Target, limonene-1,2-epoxide hydrolase from Polymorphobacter fuscus: MESPVTPLAIVTDFCAAWDRLDWDAIHAHLAENLLYHNVPMAPVAGLAAFKAFYAAFPVTEAAFEIHHIAANGPVVMTERTDRFRLGETTIVIRVMGVFEIGNGKIAVWRDYFDLAEFSRQMPTELA

Starting nanobody, numbered sequentially along the chain: QVQLVESGGGLVQPGRSLRLSCAASGYDISDDNTAWYRQAPGKQRELVASIILGDFIYYADSVKGRFTISRDNGKNTVYLQMNSLKPEDTAVYYCNVSSGNYWGQGTQVTVSS

Predicted complex (target, then binder):
Amino acid sequence: MESPVTPLAIVTDFCAAWDRLDWDAIHAHLAENLLYHNVPMAPVAGLAAFKAFYAAFPVTEAAFEIHHIAANGPVVMTERTDRFRLGETTIVIRVMGVFEIGNGKIAVWRDYFDLAEFSRQMPTELA
Amino acid sequence: QVQLVESGGGLVQPGRSLRLSCAASGYDISDDNTAWYRQAPGKQRELVASIILGDFIYYADSVKGRFTISRDNGKNTVYLQMNSLKPEDTAVYYCNVSSGNYWGQGTQVTVSS
């Protein structure tokens, strides 16, 4: 008998999908009513808004390096270093993330990070 | 109720400039992703420029050095300064605010001799 996929496995697989920048897999892990929250900013409500967020942030490479991961029932917490390629710039963000799993999908994704640390890496004009 | 209203489009000759405005109401656009997209007839909508997480600016390769995105938080407005316009810039230009996936109705830019 095949065991259910655990919340920890779901988040681990989700981060691996980011490492491949596999948008189909990324979106398949996300609930239609996803709440995506970069905590210094306003929450992003729904999968359509999540897609709009990343359309406006058109990274060409990504890597979510998990340093630590822990699960408490349907809640998964990660300490990560996320790397993105945007144009000629590589952006490195140290992130504490919280994921809430419902019906085998990520229903809530909150990322805690230092917005100023992120801001200092982005030139006014990319190129 | 959230509204985004684009303005500033028009018909211009190649090499000229236009400045587009996107005025937001019912939503504070500070520290959000704001973007300009464009769609030419028969083509997919494409990203032109964005301000990411309130501070970061991205430009599509086709507009780098010619277009400038900016924001005035006091007026709750996003701008696109378009210099050295080319016929291939002809499109309907849309603004977008990511958090609620809010879109304007668009403003036409036509670049023709």

All structures and binding outcomes here are computed predictions, and none comes from an assay.

Against the target, D55N/S99N makes for a worse predicted binder, and the starting design remains the running best. In the binder's CDR2, Asn55 loses the hydrogen bond that Asp55 makes to target Ser119. In CDR3, Asn99 trades a backbone hydrogen bond with target Ala45 for one to the Pro43 backbone, plus contact with Val44. Either replacement could be responsible.

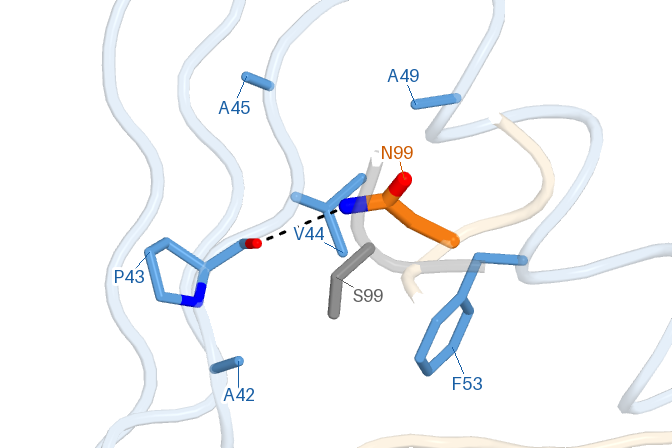
S99N beside target Pro43, Val44 and Ala45, with the old side chain gray, the new one orange and target residues blue. Each close-up shows one of several predicted models, with close polar atoms joined by dashes; a bond that most other predictions lack is treated as absent in the text.

If the binder undergoes N33L/D55N, its complex with the target is predicted to form more readily, and both replacements carry forward. In CDR1, Asn33 touches target Phe53, while Leu33 reaches Ala56 too. Asn55 has no steady partner. A hydrophobic side chain plausibly suits this nonpolar patch better than an amide, although the mutant does not isolate that effect.

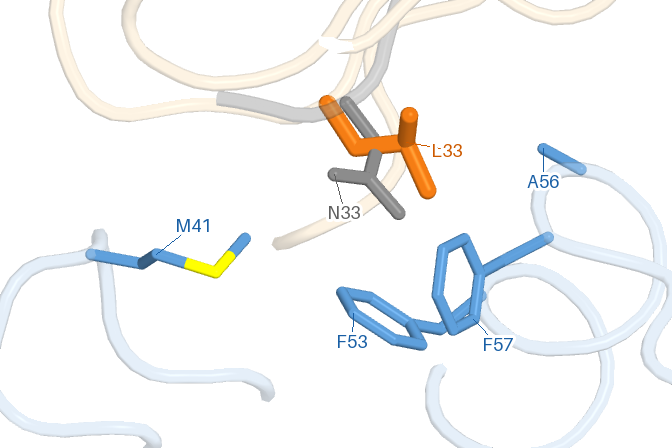
N33L with target Phe53, Ala56 and Phe57.

The L33F/I52F mutant is dropped, as it is modelled to bind far worse. In the running best, Leu33 lies against target Phe53 and Ala56, and Ile52 against target Met41 and Phe53. Two rigid rings may overcrowd this shared patch, but the mutant cannot be placed reliably, so its contacts are unknown.

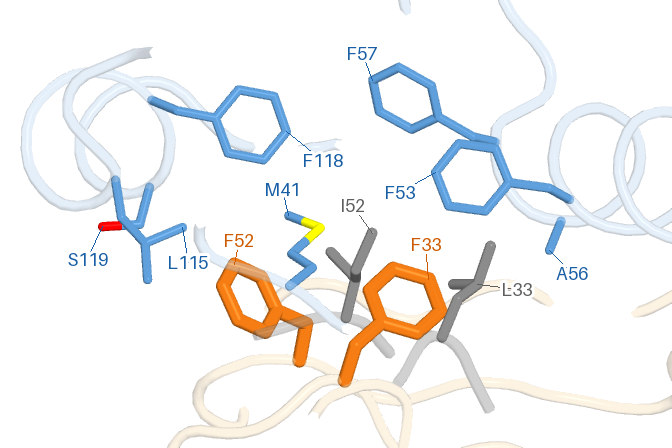
L33F/I52F among target Met41, Phe53, Ala56 and Phe118.

With G54E/I57T, predicted affinity for the target increases, and the mutant becomes the running best. Neither CDR2 position touches the target steadily, before or after. Elsewhere, binder Asp31 and Asp32 gain contact with target Ala42, while binder Leu53 leaves target Met41. The loops may settle differently, but direct contacts do not explain the gain.

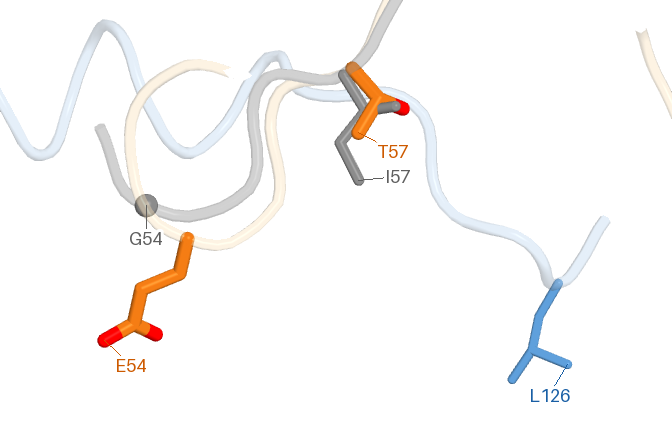
G54E/I57T shown with target Leu126.

Next under evaluation is S98A/N101D, which is predicted to bind about as tightly as the running best and is not kept. Ala98 meets target Phe53 just as serine does, suggesting that the hydroxyl is dispensable. Asp101 keeps asparagine's contact with target Ala52 and adds Ala49, with no evident net benefit.

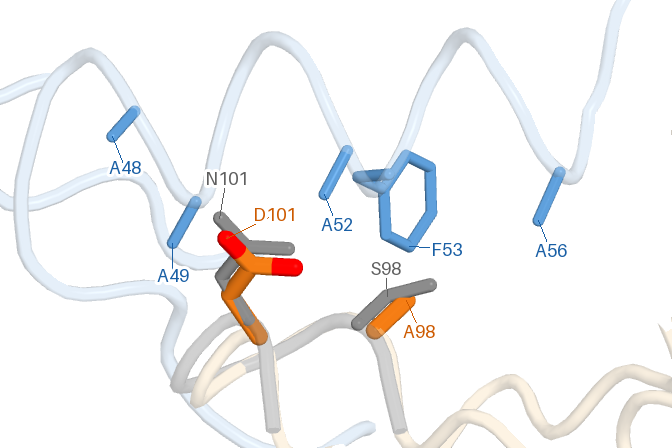
S98A/N101D beside target Ala49, Ala52 and Phe53.

Against the target, S99N/N101D makes for a weaker computed binder and is set aside. Ser99 now hydrogen bonds to the backbone of target Pro43, and Asn99 bonds to those of both Pro43 and Ala45. Asp101 stays on target Ala52. However, binder Asp31, Asp32 and Asn55 lose target Met41, Ala42 and Met122, respectively, which may outweigh the added bond.

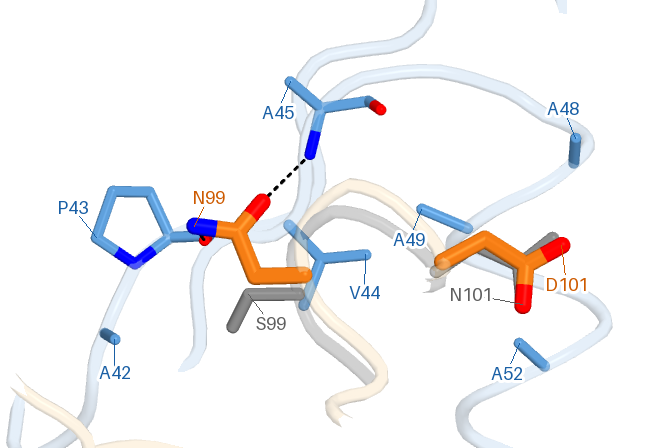
S99N/N101D with target Pro43, Ala45 and Ala52.

If the binder takes on I52L/G100I, its complex is expected to form about as readily, so the running best stands. Leu52 retains isoleucine's contact with target Met41 and also reaches Phe118. Ile100, like glycine, finds no steady partner. Position 52 appears to tolerate another aliphatic residue of the same size, though the replacements could offset each other.

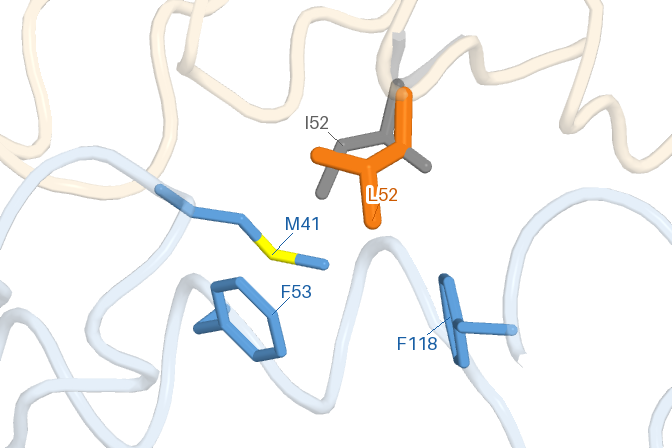
I52L near target Met41, Phe53 and Phe118.

The S99D/G100T mutant is one to drop, with far worse predicted binding. Asp99 loses serine's hydrogen bond to target Pro43 and only grazes the surface, while Thr100 makes no lasting contact. Binder Asp31 also loses its hold on target Met41 and Ala42, backbone hydrogen bond included. A carboxylate cannot donate a hydrogen bond to a backbone carbonyl, which may make it a poor neighbor for this target loop.

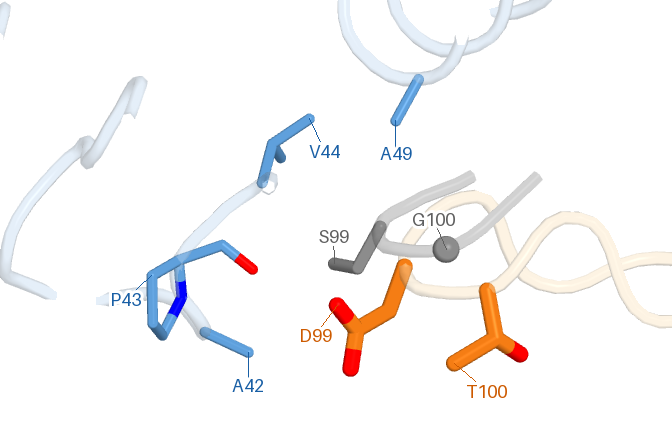
S99D/G100T beside target Ala42, Pro43 and Ala49.

In the event of F56V/S99M, affinity is predicted to decrease, and neither replacement is kept. Binder Phe56 spans target Leu86, Ile91, Phe118 and Met122, whereas the smaller valine reaches only Phe118 and Met122. Met99 exchanges the hydrogen bond to target Pro43 for packing against Met41, Ala42, Val44 and Phe53. The new nonpolar contacts apparently cannot cover the combined losses.

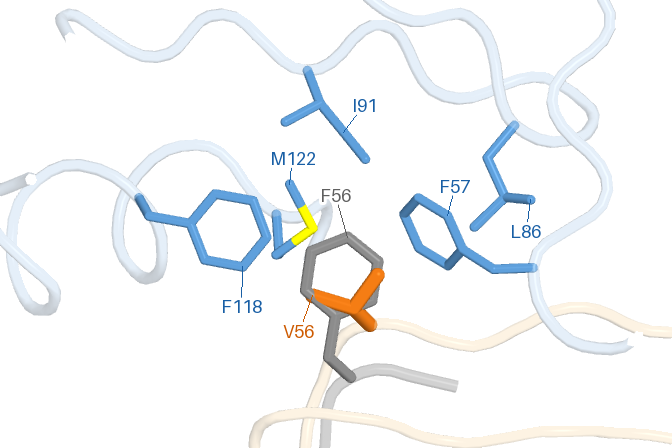
F56V among target Leu86, Ile91, Phe118 and Met122.

Under evaluation next is S98V/G100W, a looser predicted binder than the running best, which stays. Val98 adds target Ala52 to serine's contact with Phe53, and Trp100 reaches target Ala45 where glycine has no partner. Meanwhile, binder Asn101 loses target Ala52. The added bulk may displace CDR3, but the contacts alone give no clear reason.

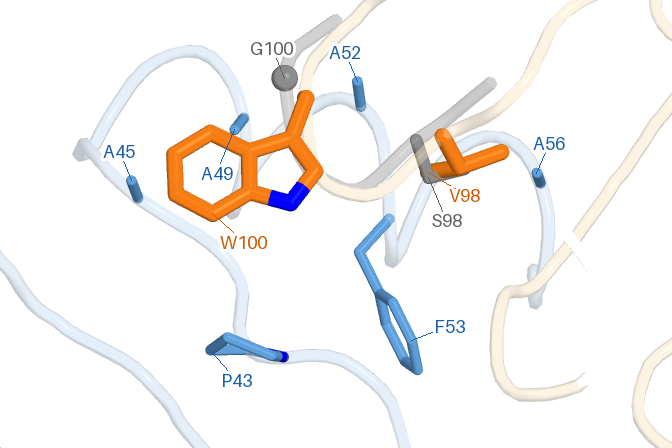
S98V/G100W with target Ala45, Ala52 and Phe53.

Against the target, L33M/N101S makes for a poorer modelled binder and is discarded. Met33 keeps leucine's contacts with target Phe53 and Ala56 and extends to Phe57, but the shorter Ser101 loses target Ala52. Binder Leu53, Asn55 and Ser98 also lose contacts. The longer reach at position 33 may come with a looser fit elsewhere, though either replacement could cause it.

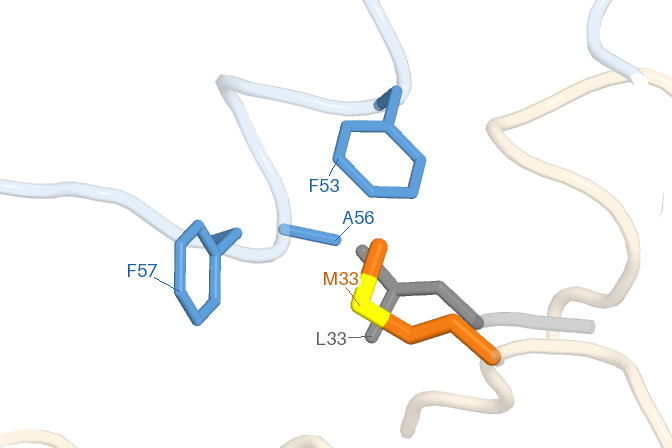
L33M beside target Phe53, Ala56 and Phe57.

If the binder undergoes L33V/Y58V, its complex is predicted to form far less readily, and the running best is unchanged. Val33 keeps target Ala56 but loses Phe53. Binder Tyr58 covers target Pro58, Leu86 and Gly87, while Val58 touches only the proline. Both new side chains are hydrophobic, so insufficient reach is a likely problem.

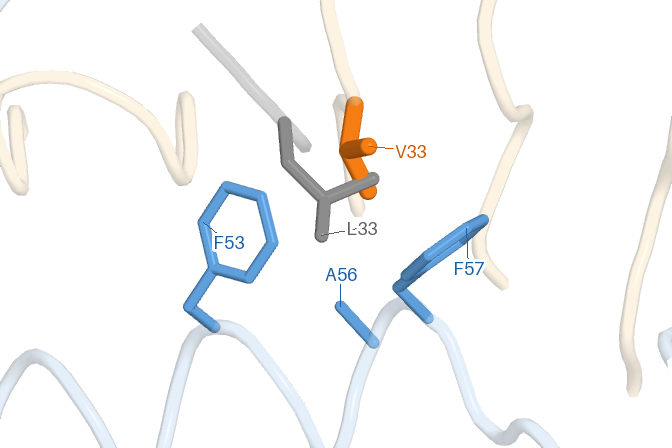
L33V near target Phe53, Ala56 and Phe57.

The N55L/Y58E mutant is dropped, being computed to bind far worse. In the running best, Asn55 touches target Met122, and Tyr58 lies across target Pro58, Leu86 and Gly87. The mutant yields no dependable bound arrangement. Putting a charge in place of a ring on that nonpolar surface is a plausible cause, but N55L cannot be excluded.

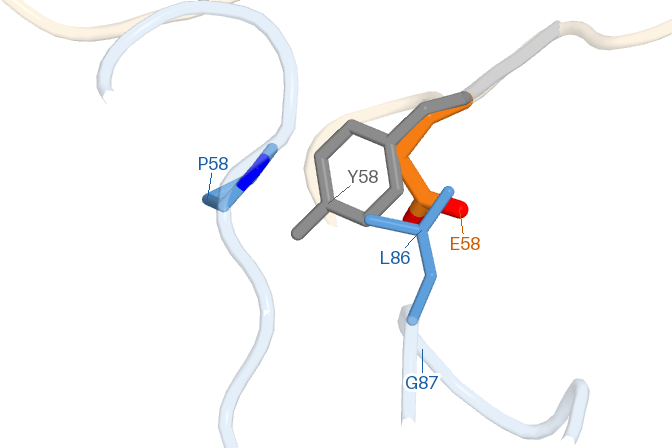
Y58E, laid onto the earlier design's pose, with target Pro58, Leu86 and Gly87.

With D31G/S99N, affinity is expected to fall, so neither replacement carries forward. Gly31 preserves the backbone hydrogen bond with target Ala42 but gives up aspartate's packing against Met41 and Ala42, and binder Asp32 loses that alanine too. Asn99 keeps the bond to target Pro43 and adds Val44. The thinner CDR1 contact may account for the decline.

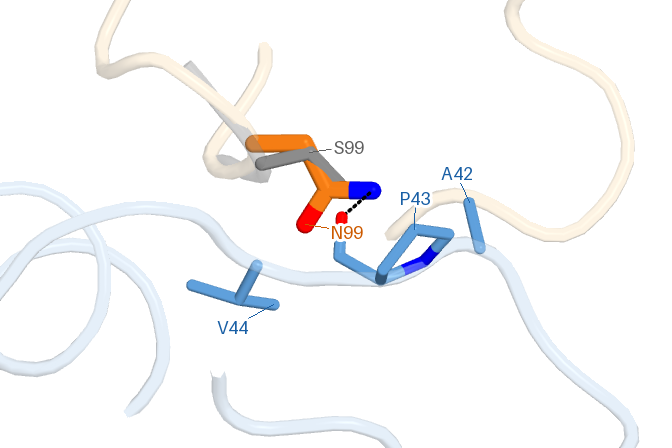
S99N alongside target Ala42, Pro43 and Val44.

The mutant evaluated next is Y58L/G100D, predicted to bind far more loosely than the running best and left behind. Leu58 retains target Pro58 and Leu86 but loses Gly87, and binder Phe56 loses target Ile91. Asp100 merely brushes target Ala45 and Ala49. Both the missing aromatic ring and a new charge beside nonpolar residues could contribute.

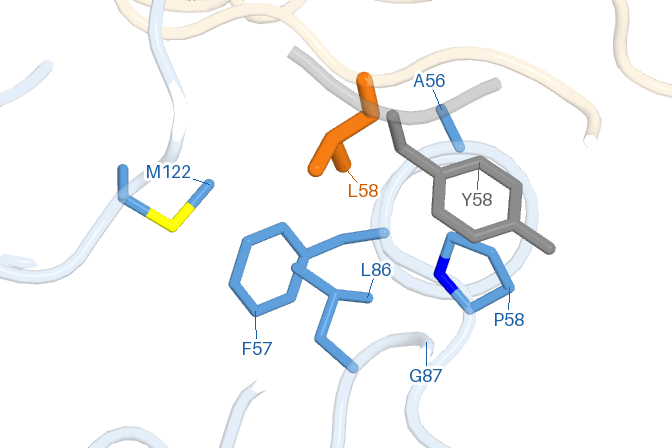
Y58L beside target Pro58, Leu86 and Gly87.

Against the target, S99N/G100I makes for a better predicted binder, which becomes the running best. Where Ser99 bonds to target Pro43, Asn99 bonds to the backbone of target Ala42 and rests against Val44 and Phe53. Ile100 has no steady contact, and binder Leu53 regains target Met41. S99N fares worse with its other partners, and G100I gives no gain alongside I52L, so the combination seems to matter. Replacing flexible glycine may shape CDR3 so that the asparagine sits differently.

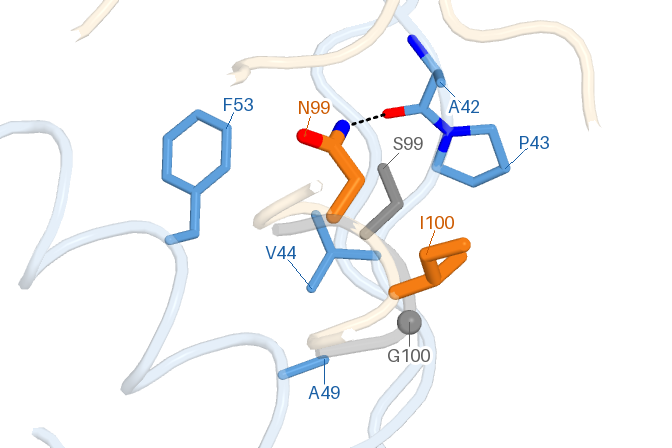
S99N/G100I with target Ala42, Val44 and Phe53.

If the binder takes on F56Y/Y59D, its complex is expected to form less readily, and the mutant is not kept. Tyr56 gains a hydrogen bond to target Ser119 and retains Met122, but loses phenylalanine's contacts with Ile91 and Phe118. Binder position 59 has no steady contact either way. The hydroxyl may draw the ring off its hydrophobic patch, although Y59D could act indirectly.

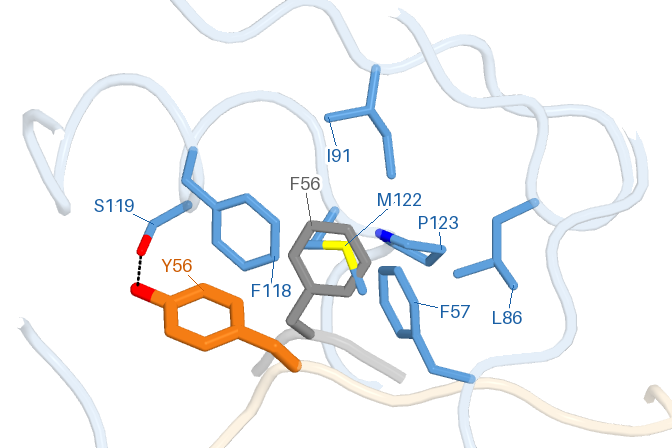
F56Y among target Ile91, Phe118, Ser119 and Met122.

The best design overall carries N33L/G54E/D55N/I57T/S99N/G100I. It is predicted to bind far better than the start, with a confidently modelled interface.

Final sequence: QVQLVESGGGLVQPGRSLRLSCAASGYDISDDLTAWYRQAPGKQRELVASIILENFTYYADSVKGRFTISRDNGKNTVYLQMNSLKPEDTAVYYCNVSNINYWGQGTQVTVSS

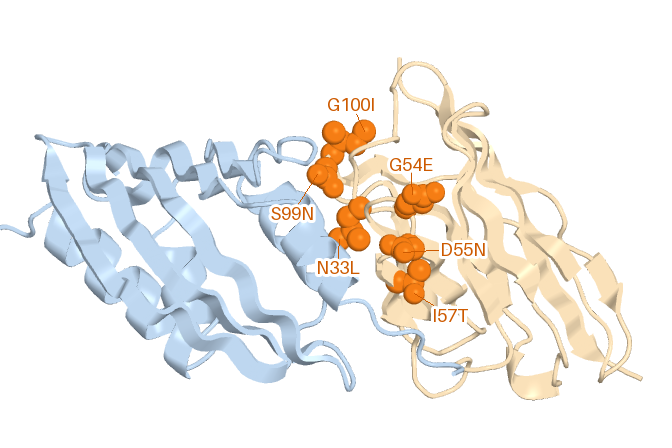
The whole final complex, target pale blue and binder pale orange, with side chains that differ from the start as orange spheres.

The predictions favor a binder that covers this largely nonpolar site with closely sized hydrophobic side chains. At the center, binder Leu33 meets target Phe53, Ala56 and Phe57, and binder Ile52 meets target Met41 and Phe53. Medium aliphatic residues appear to suit both positions. Binder Leu53 extends the patch to target Leu115 and Phe118. Aromatic rings are favored further along CDR2, with Phe56 against target Ile91, Phe118 and Met122, and Tyr58 against target Pro58 and Leu86.

The favored polar contacts go mostly to the target's backbone: binder Asp31 and Asn99 bond to Ala42, and binder Ser50 to Ala56. Asn99 is favored only alongside Ile100. Binder Asn101 rests on target Ala49 and Ala52, while the framework contributes Leu47 against target Ala56 and Pro58, and a salt bridge from Lys64 to target Glu125.

The predictions disfavor phenylalanines at binder positions 33 and 52 together, smaller side chains at 31, 33, 56 or 58, a hydroxyl on the ring at 56, and negative charge at 58, 99 or 100, though each warning rests on paired replacements. Added contacts do not reliably improve predicted binding, and residues with no steady target contact, such as the Glu54 and Thr57 pair, can still matter.